# Substitutions in an antibody Fv modelled against the FKBP-type domain of trigger factor

The starting design is an antibody Fv, a pair of heavy and light variable domains, that takes up no reliable position on its target. That target is the FKBP-type prolyl isomerase domain of trigger factor from *Streptomyces avermitilis*. All structures and binding effects described here are computed, not measured.

Target sequence: GDVVTLDLEAKVDGEVLEDGVAEGVSYTIGSGELLDGIDDAVKGLEAGGETTFTSELKGGSAAGKEAEVTVKVSQVAARELP

Starting design: VH: QVQLQESGPGLVKPSETLSLTCTVSGGSINSRYYLWGWIRQPPGKGLEWIGSIDYSGTTYYNPSLKSRVTISVDTSKNQFSLKMNSMTAADTAVYYCARLERPRHAFGVLDNLGYPAYWGQGTLVTVSS VL: QSALTQPPSVSGAPGQRVAISCTGSSANGGRYGAMHWYQQLPRTAPKLLIYGSSKRPSGVPDRFSGSQSGTSASLVITGLQPEDEADYFCQSIDVRNNVVVFGTGTKVTVL

Co-folded model of the target and the binder:
Amino acid sequence: GDVVTLDLEAKVDGEVLEDGVAEGVSYTIGSGELLDGIDDAVKGLEAGGETTFTSELKGGSAAGKEAEVTVKVSQVAARELP
Amino acid sequence: QVQLQESGPGLVKPSETLSLTCTVSGGSINSRYYLWGWIRQPPGKGLEWIGSIDYSGTTYYNPSLKSRVTISVDTSKNQFSLKMNSMTAADTAVYYCARLERPRHAFGVLDNLGYPAYWGQGTLVTVSS
Amino acid sequence: QSALTQPPSVSGAPGQRVAISCTGSSANGGRYGAMHWYQQLPRTAPKLLIYGSSKRPSGVPDRFSGSQSGTSASLVITGLQPEDEADYFCQSIDVRNNVVVFGTGTKVTVL
């Protein structure tokens, strides 16, 4: 899959989680490296596209809790193979 | 089970450079899932993280110490090392090496920092003339 | 230095419950992740007691438990025993400043 650069923000119970903000995360679509639902959420988004989805956090202070996750695609690049 | 052992001098003169080595046994230092760190504890005081290094040689330093600290890794010897320049009496402490576990960030990537799950026994370094 | 503040001491009789707080100050600009806890017996290296806010490594008795809400965390020892007399430190990552931070430490005395 394509490589995207993502900004992510998690809210738990309506509040932004202090350790739940990430910017400039490089992600290969379909890799399974990020939280469940991320591939479907970013499907069809272009640079500047933003959406919100619910997923269970994988780590941090609220690991295992459901969160409202906002994802913004800041860059889309095709995977380059050597 | 992983074991860590510090080695190096116990006495350093003021203004000299501290050089410590941590030898890792019972596990490989060459793993993306861990960081290898140095933590110190002045007598009767709390713990202070000095810095960490990953398997590829990427380093992370306490900003308060960064200007005089170098951490390196030698994967062929299963060792990592600390050099700290310009030692003063305030640097007298027990120095620990540690393996840090890299937890996943809220969104699933491994954090660049971690928590020290396994510790060496510590070595007292005294800075005295 | 970023601050995880703990009470300097707590005490209890054998069999009692003690709790140790760990609080990260937002006034220092710090934003703290999961809290971890260490037990340090006299003249020994710290030993991991709780990780990921509430998880116990293998070999740690279930009378030790951890919890966390935001930047505040608590370590609870139930059924306090004489061998629990030690220093206890919390630890986290200050995600804003990208540093590993230890708490100020709490001495537990068993009466």

Residues are numbered sequentially along each chain, not by an antibody numbering scheme. Each mutant is built on and compared with the best design so far, called the current lead, which is initially the starting design.

## Heavy F107L

The computed result of heavy F107L is weaker binding to the target. This CDR-H3 substitution keeps the position hydrophobic but trades a flat aromatic ring for a smaller, branched side chain. Neither version docks reliably, so no particular contact can be blamed.

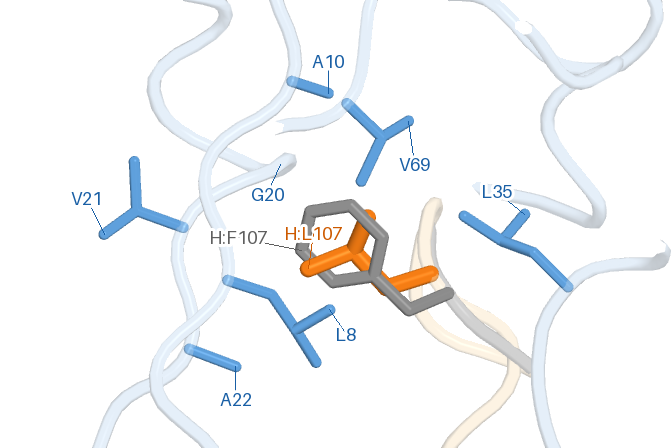
Heavy F107L, with the old side chain in gray, the new one in orange and target residues including L8, A10, L35 and V69 in blue. These views use one predicted model apiece and draw its polar contacts as dashes; the description keeps to bonds found in a majority of the models.

## Heavy F107K

With heavy F107K, predicted binding goes down. Lysine replaces the ring with a flexible, positively charged chain. Although the target is acidic overall, the added charge brings no settled pose.

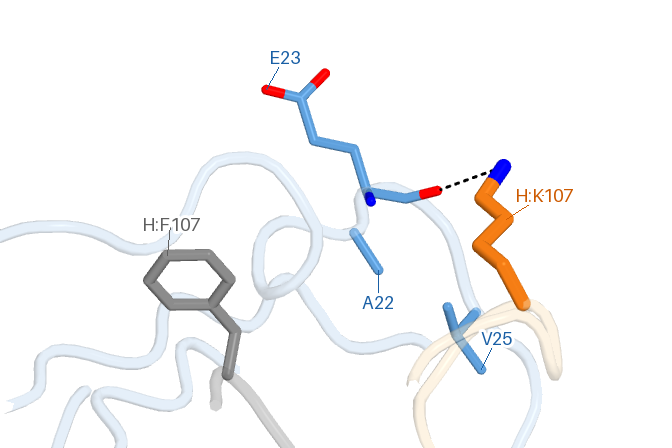
Heavy F107K with target A22, E23 and V25, the old binder superposed on the new pose.

## Heavy F107L + light G33R + light A34S

Introducing heavy F107L + light G33R + light A34S decreases the predicted affinity. The leucine is now accompanied by a charge and a hydroxyl group in CDR-L1. Heavy F107L is already unfavorable alone, and with the placement still uncertain, the effect of the light substitutions cannot be read.

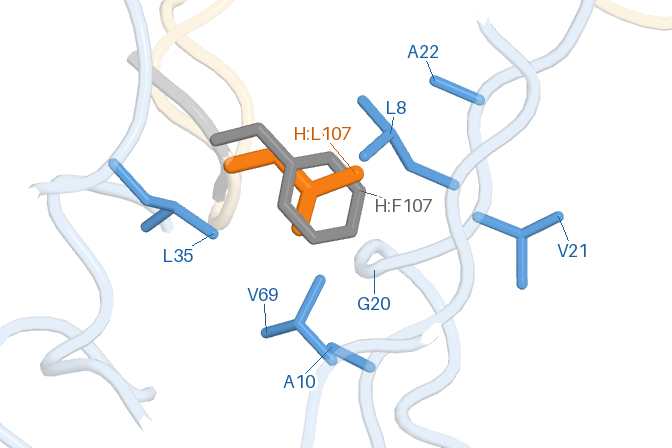
Heavy F107L with target residues including L8, V21, L35 and V69.

## Heavy F107S + heavy G108Y + light R31S

For heavy F107S + heavy G108Y + light R31S, we expect weaker binding than the current lead's. The mutant moves the aromatic ring one place along CDR-H3, gives up a flexible glycine and removes a charge from CDR-L1. No dependable interface emerges to show which change matters.

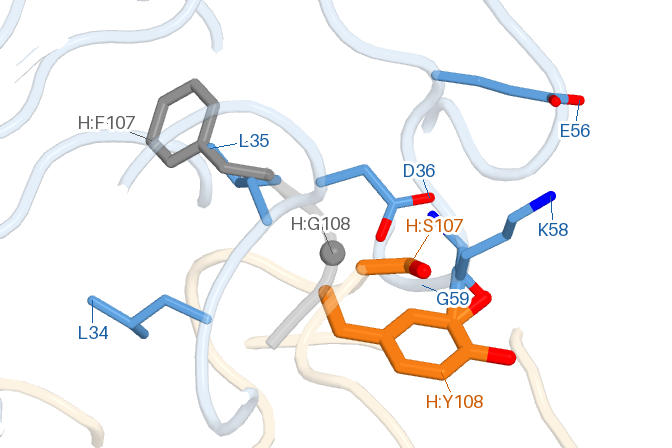
Heavy F107S + heavy G108Y with target L34, L35, K58 and G59, the old binder superposed on the new pose.

## Heavy A106I + heavy F107M + light S53Q

Heavy A106I + heavy F107M + light S53Q amounts to a predicted setback. CDR-H3 stays hydrophobic but has its bulk redistributed, while CDR-L2 receives a longer polar side chain. The pose remains unresolved, leaving the loss without a structural explanation.

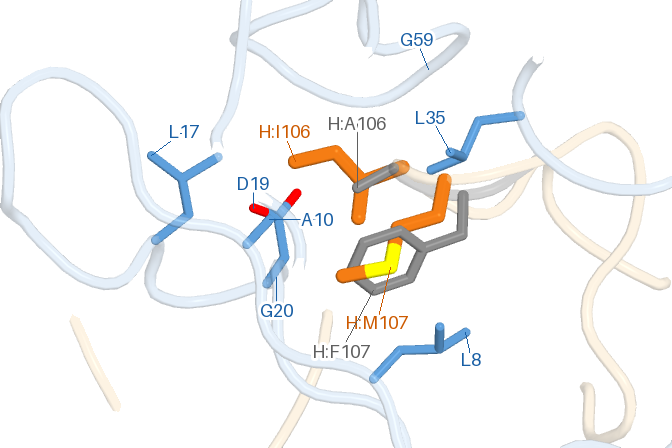
Heavy A106I + heavy F107M with target residues including L8, L17, D19 and L35.

## Heavy F107R

If the Fv carries heavy F107R, it is predicted to bind less strongly. Arginine offers a flat but charged group, and again the binder finds no definite site. Leucine, lysine and arginine each do worse as single substitutions, which suggests that the phenylalanine is useful.

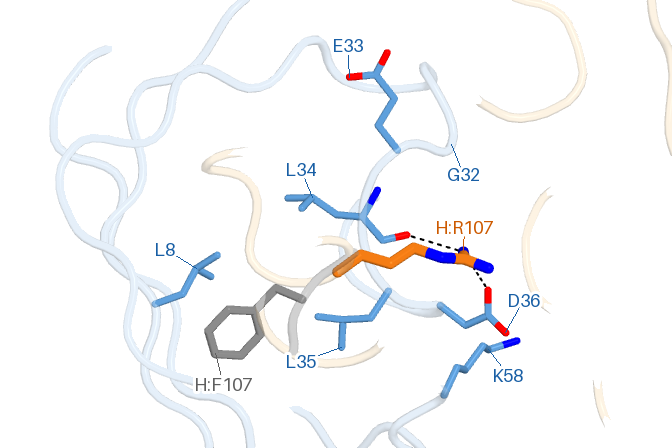
Heavy F107R with target residues including L8, E33, L35 and D36.

## Heavy H105K + heavy G108N + light Y32D

Weaker binding is computed for heavy H105K + heavy G108N + light Y32D. Two rings give way to charged side chains, and a glycine to an amide. The loops become more polar without docking convincingly, and the three effects cannot be separated.

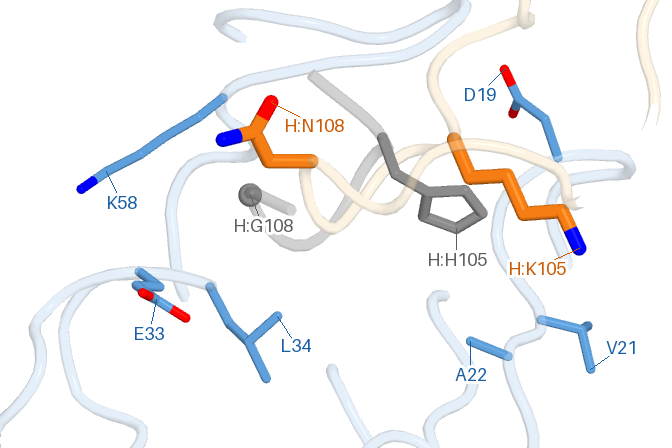
Heavy H105K + heavy G108N with target residues including D19, V21, E33 and K58.

## Heavy A106K + light Y32F + light G33S

Modelled binding falls with heavy A106K + light Y32F + light G33S. A long, charged side chain enters CDR-H3, while CDR-L1 loses one hydroxyl and gains another. There are no trustworthy contacts to explain the decline, and the starting design remains the lead.

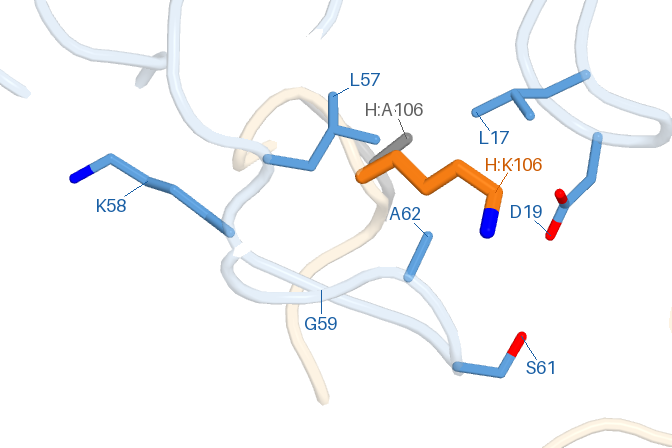
Heavy A106K with target residues including D19, L57, K58 and G59.

## Heavy H105L

Introducing heavy H105L greatly increases the predicted affinity, and this mutant becomes the current lead. The Fv now adopts a well-defined pose, in which heavy L105 and A106 form backbone-to-backbone hydrogen bonds with target G59 and K58, respectively. Heavy F107 lies against a largely hydrophobic patch made of target L8, E9, A10, G20, V21, A22, L35 and V69, and its backbone bonds to that of L35.

The gain belongs to this one substitution, yet the leucine's own hydrogen bond does not involve its side chain. Replacing the polar imidazole may favor a loop shape that presents both the backbone and heavy F107 to the target.

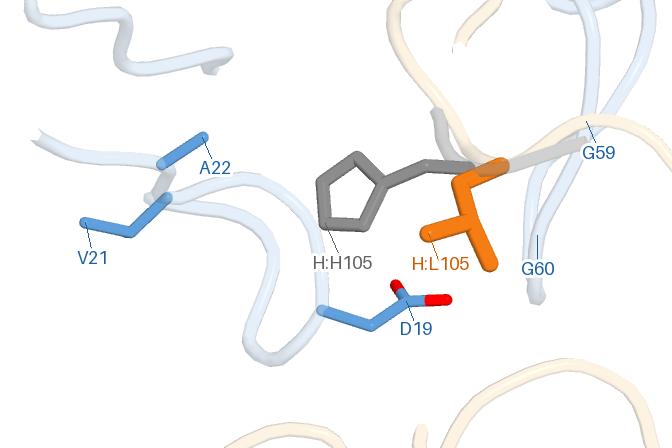
Heavy H105L with target D19, V21, A22, G59 and G60.

## Heavy L105Y + heavy A106V + heavy F107I

We expect heavy L105Y + heavy A106V + heavy F107I to bind far more weakly than the current lead. It alters both residues that bond to target K58 and G59, along with the ring on the hydrophobic patch, and the defined pose is lost. Valine and isoleucine branch close to the backbone and could distort the loop, but no substitution is isolated here.

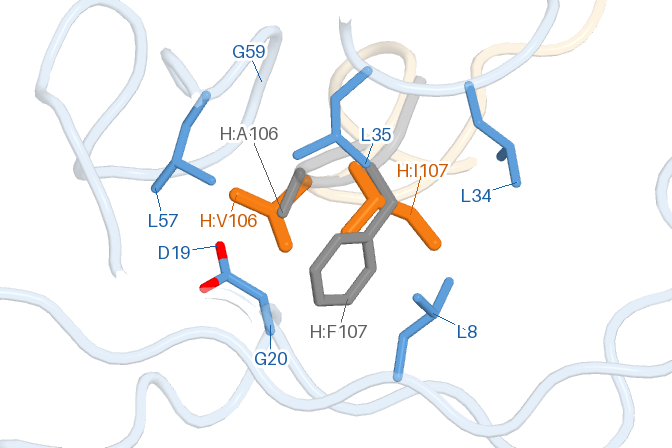
Heavy A106V + heavy F107I with target residues including L8, L35, L57 and G59.

## Heavy R104E + light G33H + light A34P

Heavy R104E + light G33H + light A34P is predicted to be a roughly neutral change, and it is not carried forward. The pose shifts, with heavy 104 moving from target K58 to G59. Light 33, which only grazed target D19 and S61, now hydrogen-bonds to the backbone of target V21, and light 34 leaves target G60 for E18 and D19.

Heavy L105 and A106 pick up contacts with target D19, and A106 also meets target L57. In exchange, heavy L105 loses its bond to target G59, and heavy F107 loses both its bond to target L35 and its contact with V69. The gains and losses appear to cancel.

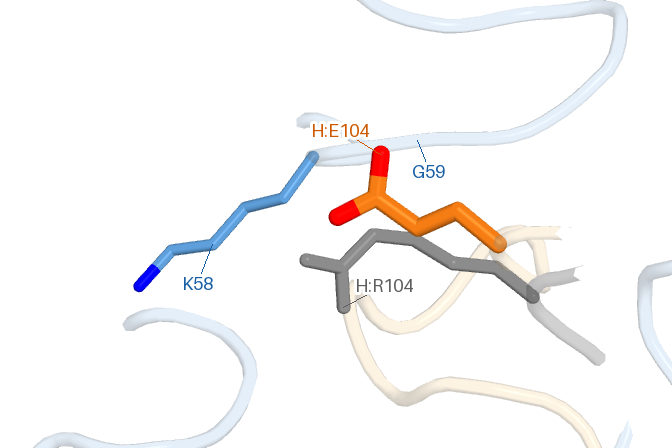
Heavy R104E with target K58 and G59, the old binder superposed on the new pose.

## Heavy G108W + heavy V109K + light A34K

With heavy G108W + heavy V109K + light A34K, the Fv is predicted to bind much less strongly. In the lead, heavy G108 skims target E33, L34 and K58, heavy V109 skims target V25, E33 and L34, and light A34 rests on target G60. The mutant has no stable placement. Tryptophan may be too large for the glycine's space, and lysine may suit the hydrophobic neighbors of heavy 109 poorly, though neither is tested alone.

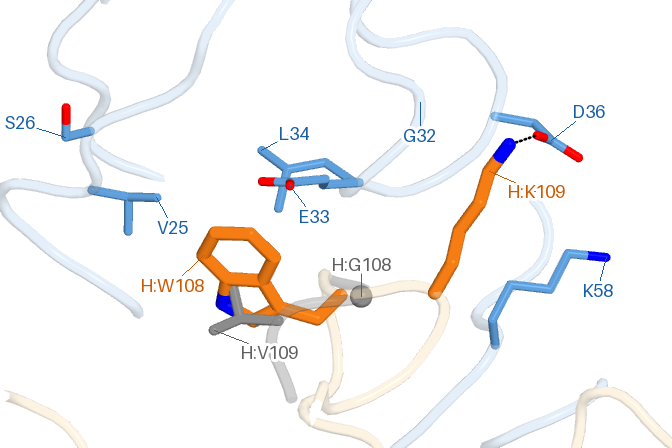
Heavy G108W + heavy V109K with target residues including V25, E33, L34 and K58.

## Heavy L105F + heavy V109A + light Y32F

Much weaker binding is computed for heavy L105F + heavy V109A + light Y32F, and the docked arrangement dissolves. Heavy V109 and light Y32 made only glancing contacts, the latter with target D19 and S61, whereas heavy L105 bonded to target G59. Histidine, tyrosine and phenylalanine at heavy 105 all coincide with an unresolved pose, so a ring may fit badly there, although only histidine is compared with leucine in isolation.

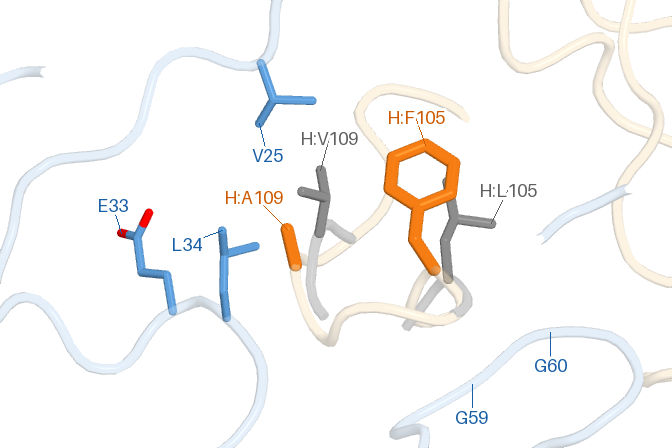
Heavy L105F + heavy V109A with target V25, E33, L34, G59 and G60.

## Heavy V109M + light G33Y + light A34T

Predicted binding goes up with heavy V109M + light G33Y + light A34T, which becomes the current lead. Methionine packs against target V25 and L34, which valine hardly reached, and a long, flexible, nonpolar chain plausibly suits that surface. Light Y33 settles against target D19, while light T34 gives up the alanine's contact with target G60.

Elsewhere, salt bridges form between heavy R32 and target E33 and between light R31 and target E18, and light Q68 leaves target S61. Both packing and charge pairing may contribute, so the credit stays with the combination.

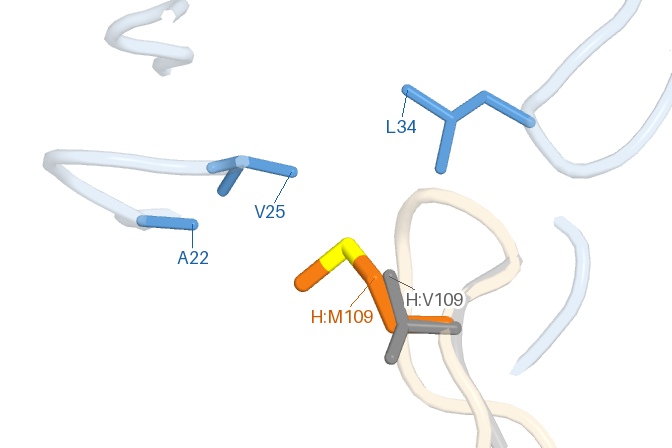
Heavy V109M with target A22, V25 and L34.

## Heavy D111S + light Y33H + light T34P

Introducing heavy D111S + light Y33H + light T34P raises the predicted affinity, and all three are carried forward. Light 33 moves from target D19 to G60, and light P34 meets target A63, whereas the threonine had no lasting partner. Light R31 gains target S61 and light V95, in CDR-L3, gains target D19, although heavy R32 loses its salt bridge.

Heavy 111 makes no persistent target contact before or after, so any benefit from removing its negative charge would be indirect. Proline may brace CDR-L1, but the same histidine and proline gave no net gain alongside heavy R104E, so their value may depend on context.

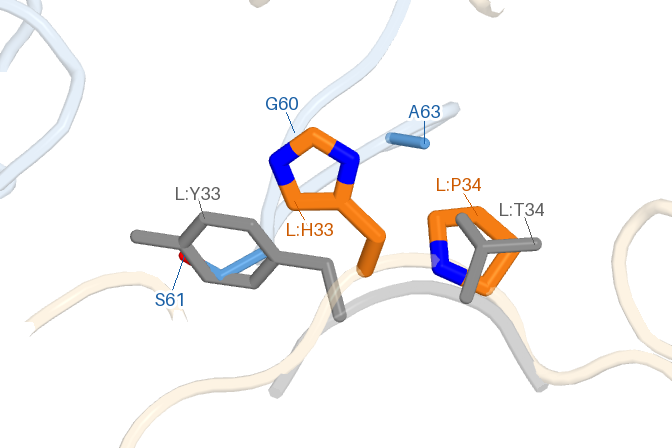
Light Y33H + light T34P with target G60, S61 and A63, the old binder superposed on the new pose.

## Heavy R104Y

For heavy R104Y, we expect far weaker binding than the current lead's. The arginine packs against target K58, despite their like charges, and bonds backbone to backbone with target G60, whereas tyrosine merely brushes G60. As the pose shifts, heavy L105 loses its bond to target G59, heavy F107 loses target V69 and light R31 loses target S61. New contacts from heavy L105 to target D19, and from heavy A106 to target D19 and G59, do not compensate.

Glutamate was tolerated here in an earlier combination, with a partly similar shift. The problem may therefore be the rigid, bulky ring more than the loss of positive charge.

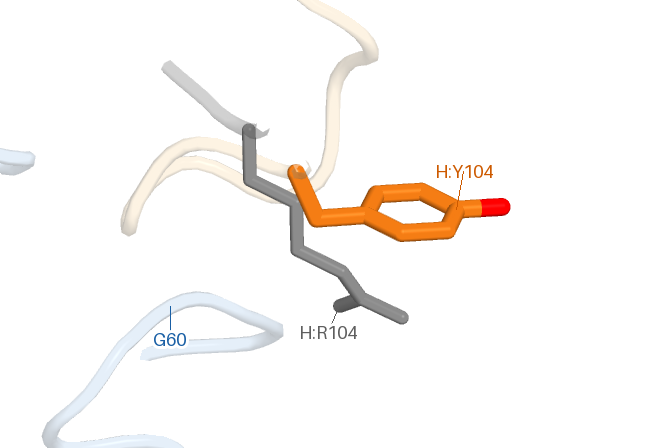
Heavy R104Y with target G60, the old binder superposed on the new pose.

## Heavy F107W

Heavy F107W is a large predicted setback. Tryptophan keeps target L8, G20, A22 and L35 and adds L34, but loses E9, A10, V21, V69 and the backbone bond to L35. Light P34 also parts from target A63. The larger ring apparently cannot seat itself as fully on the patch. Together with the earlier single substitutions, this suggests a site that favors phenylalanine's size and shape as well as its hydrophobicity.

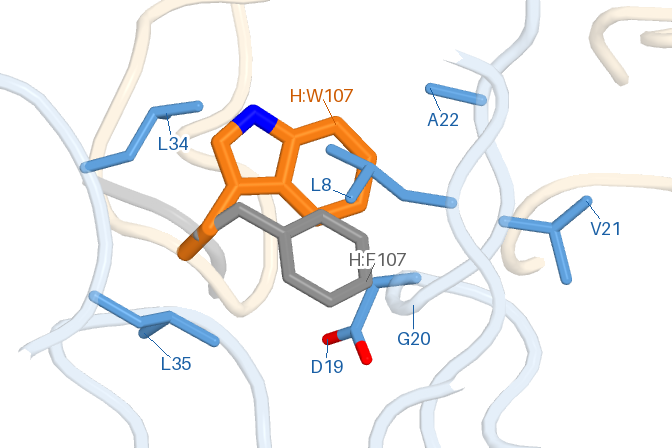
Heavy F107W with target residues including L8, G20, A22, L34 and L35.

## Heavy M109L + light Y32F + light P34V

If the lead receives heavy M109L + light Y32F + light P34V, it is predicted to bind much less strongly. Leucine retains the methionine's contacts with target V25 and L34. Light 32 loses its faint contact with target G60 and S61, and light 34 leaves target A63 and only grazes G60 and S61. Light R31 and V95 release target S61 and D19, respectively.

The heavy R32 salt bridge to target E33 returns and light R31 bonds to the backbone of target E18, without rescuing the mutant. The lost contacts point toward the light chain, though no single substitution can be held responsible.

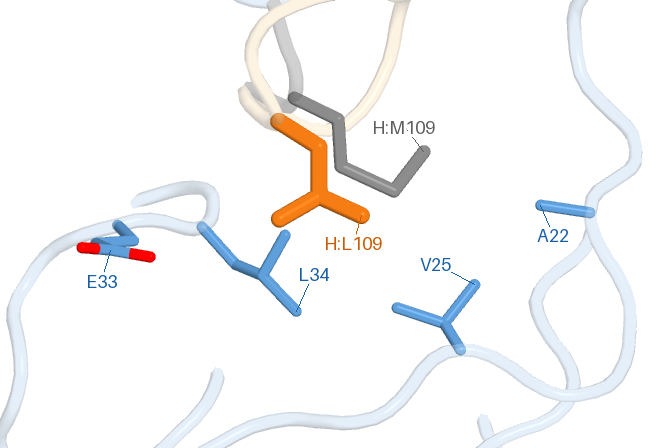
Heavy M109L with target A22, V25, E33 and L34.

## The final design and what the target favors

The best design overall carries heavy H105L + heavy V109M + heavy D111S + light G33H + light A34P. It has a well-defined modelled interface and is predicted to bind far better than the starting design.

Final design: VH: QVQLQESGPGLVKPSETLSLTCTVSGGSINSRYYLWGWIRQPPGKGLEWIGSIDYSGTTYYNPSLKSRVTISVDTSKNQFSLKMNSMTAADTAVYYCARLERPRLAFGMLSNLGYPAYWGQGTLVTVSS VL: QSALTQPPSVSGAPGQRVAISCTGSSANGGRYHPMHWYQQLPRTAPKLLIYGSSKRPSGVPDRFSGSQSGTSASLVITGLQPEDEADYFCQSIDVRNNVVVFGTGTKVTVL

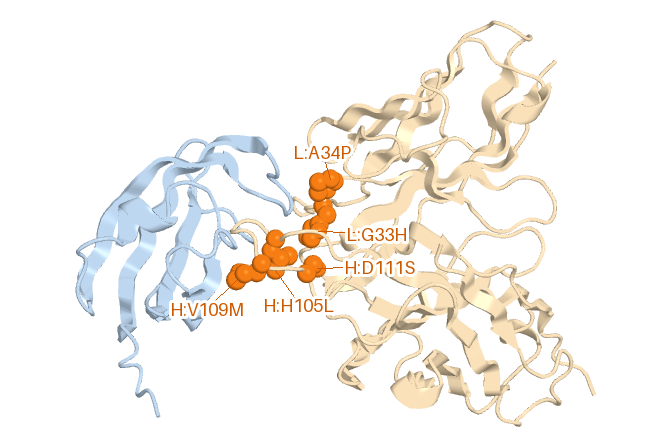
The whole final complex, with the target in pale blue, the binder in pale orange and the side chains that differ from the start as orange spheres.

The predictions favor an interface centered on CDR-H3. Heavy 107 is best as phenylalanine, covering the hydrophobic patch around target L8, A10, V21, L35 and V69. Heavy R104, L105 and A106 pair their backbones with the target loop from K58 to G60, with leucine at heavy 105 giving the clearest single gain. Heavy 109 appears to suit a long, nonpolar side chain such as methionine, reaching target V25 and L34.

The light chain supports this core. Light R31 and R96 supply positive charges for salt bridges to target E18, light V95 packs against target D19, and light R31, H33 and P34 meet target S61, G60 and A63, respectively.

The predictions disfavor leucine, tryptophan or a positive charge at heavy 107, tyrosine at heavy 104 and histidine at heavy 105. On evidence from combinations only, they also argue against other rings at heavy 105, larger residues at heavy 106 and 108, and replacing light Y32. A salt bridge to target E33 seems dispensable, and the models favor preserving the fit of the CDR-H3 backbone and its phenylalanine over adding such contacts at the edge.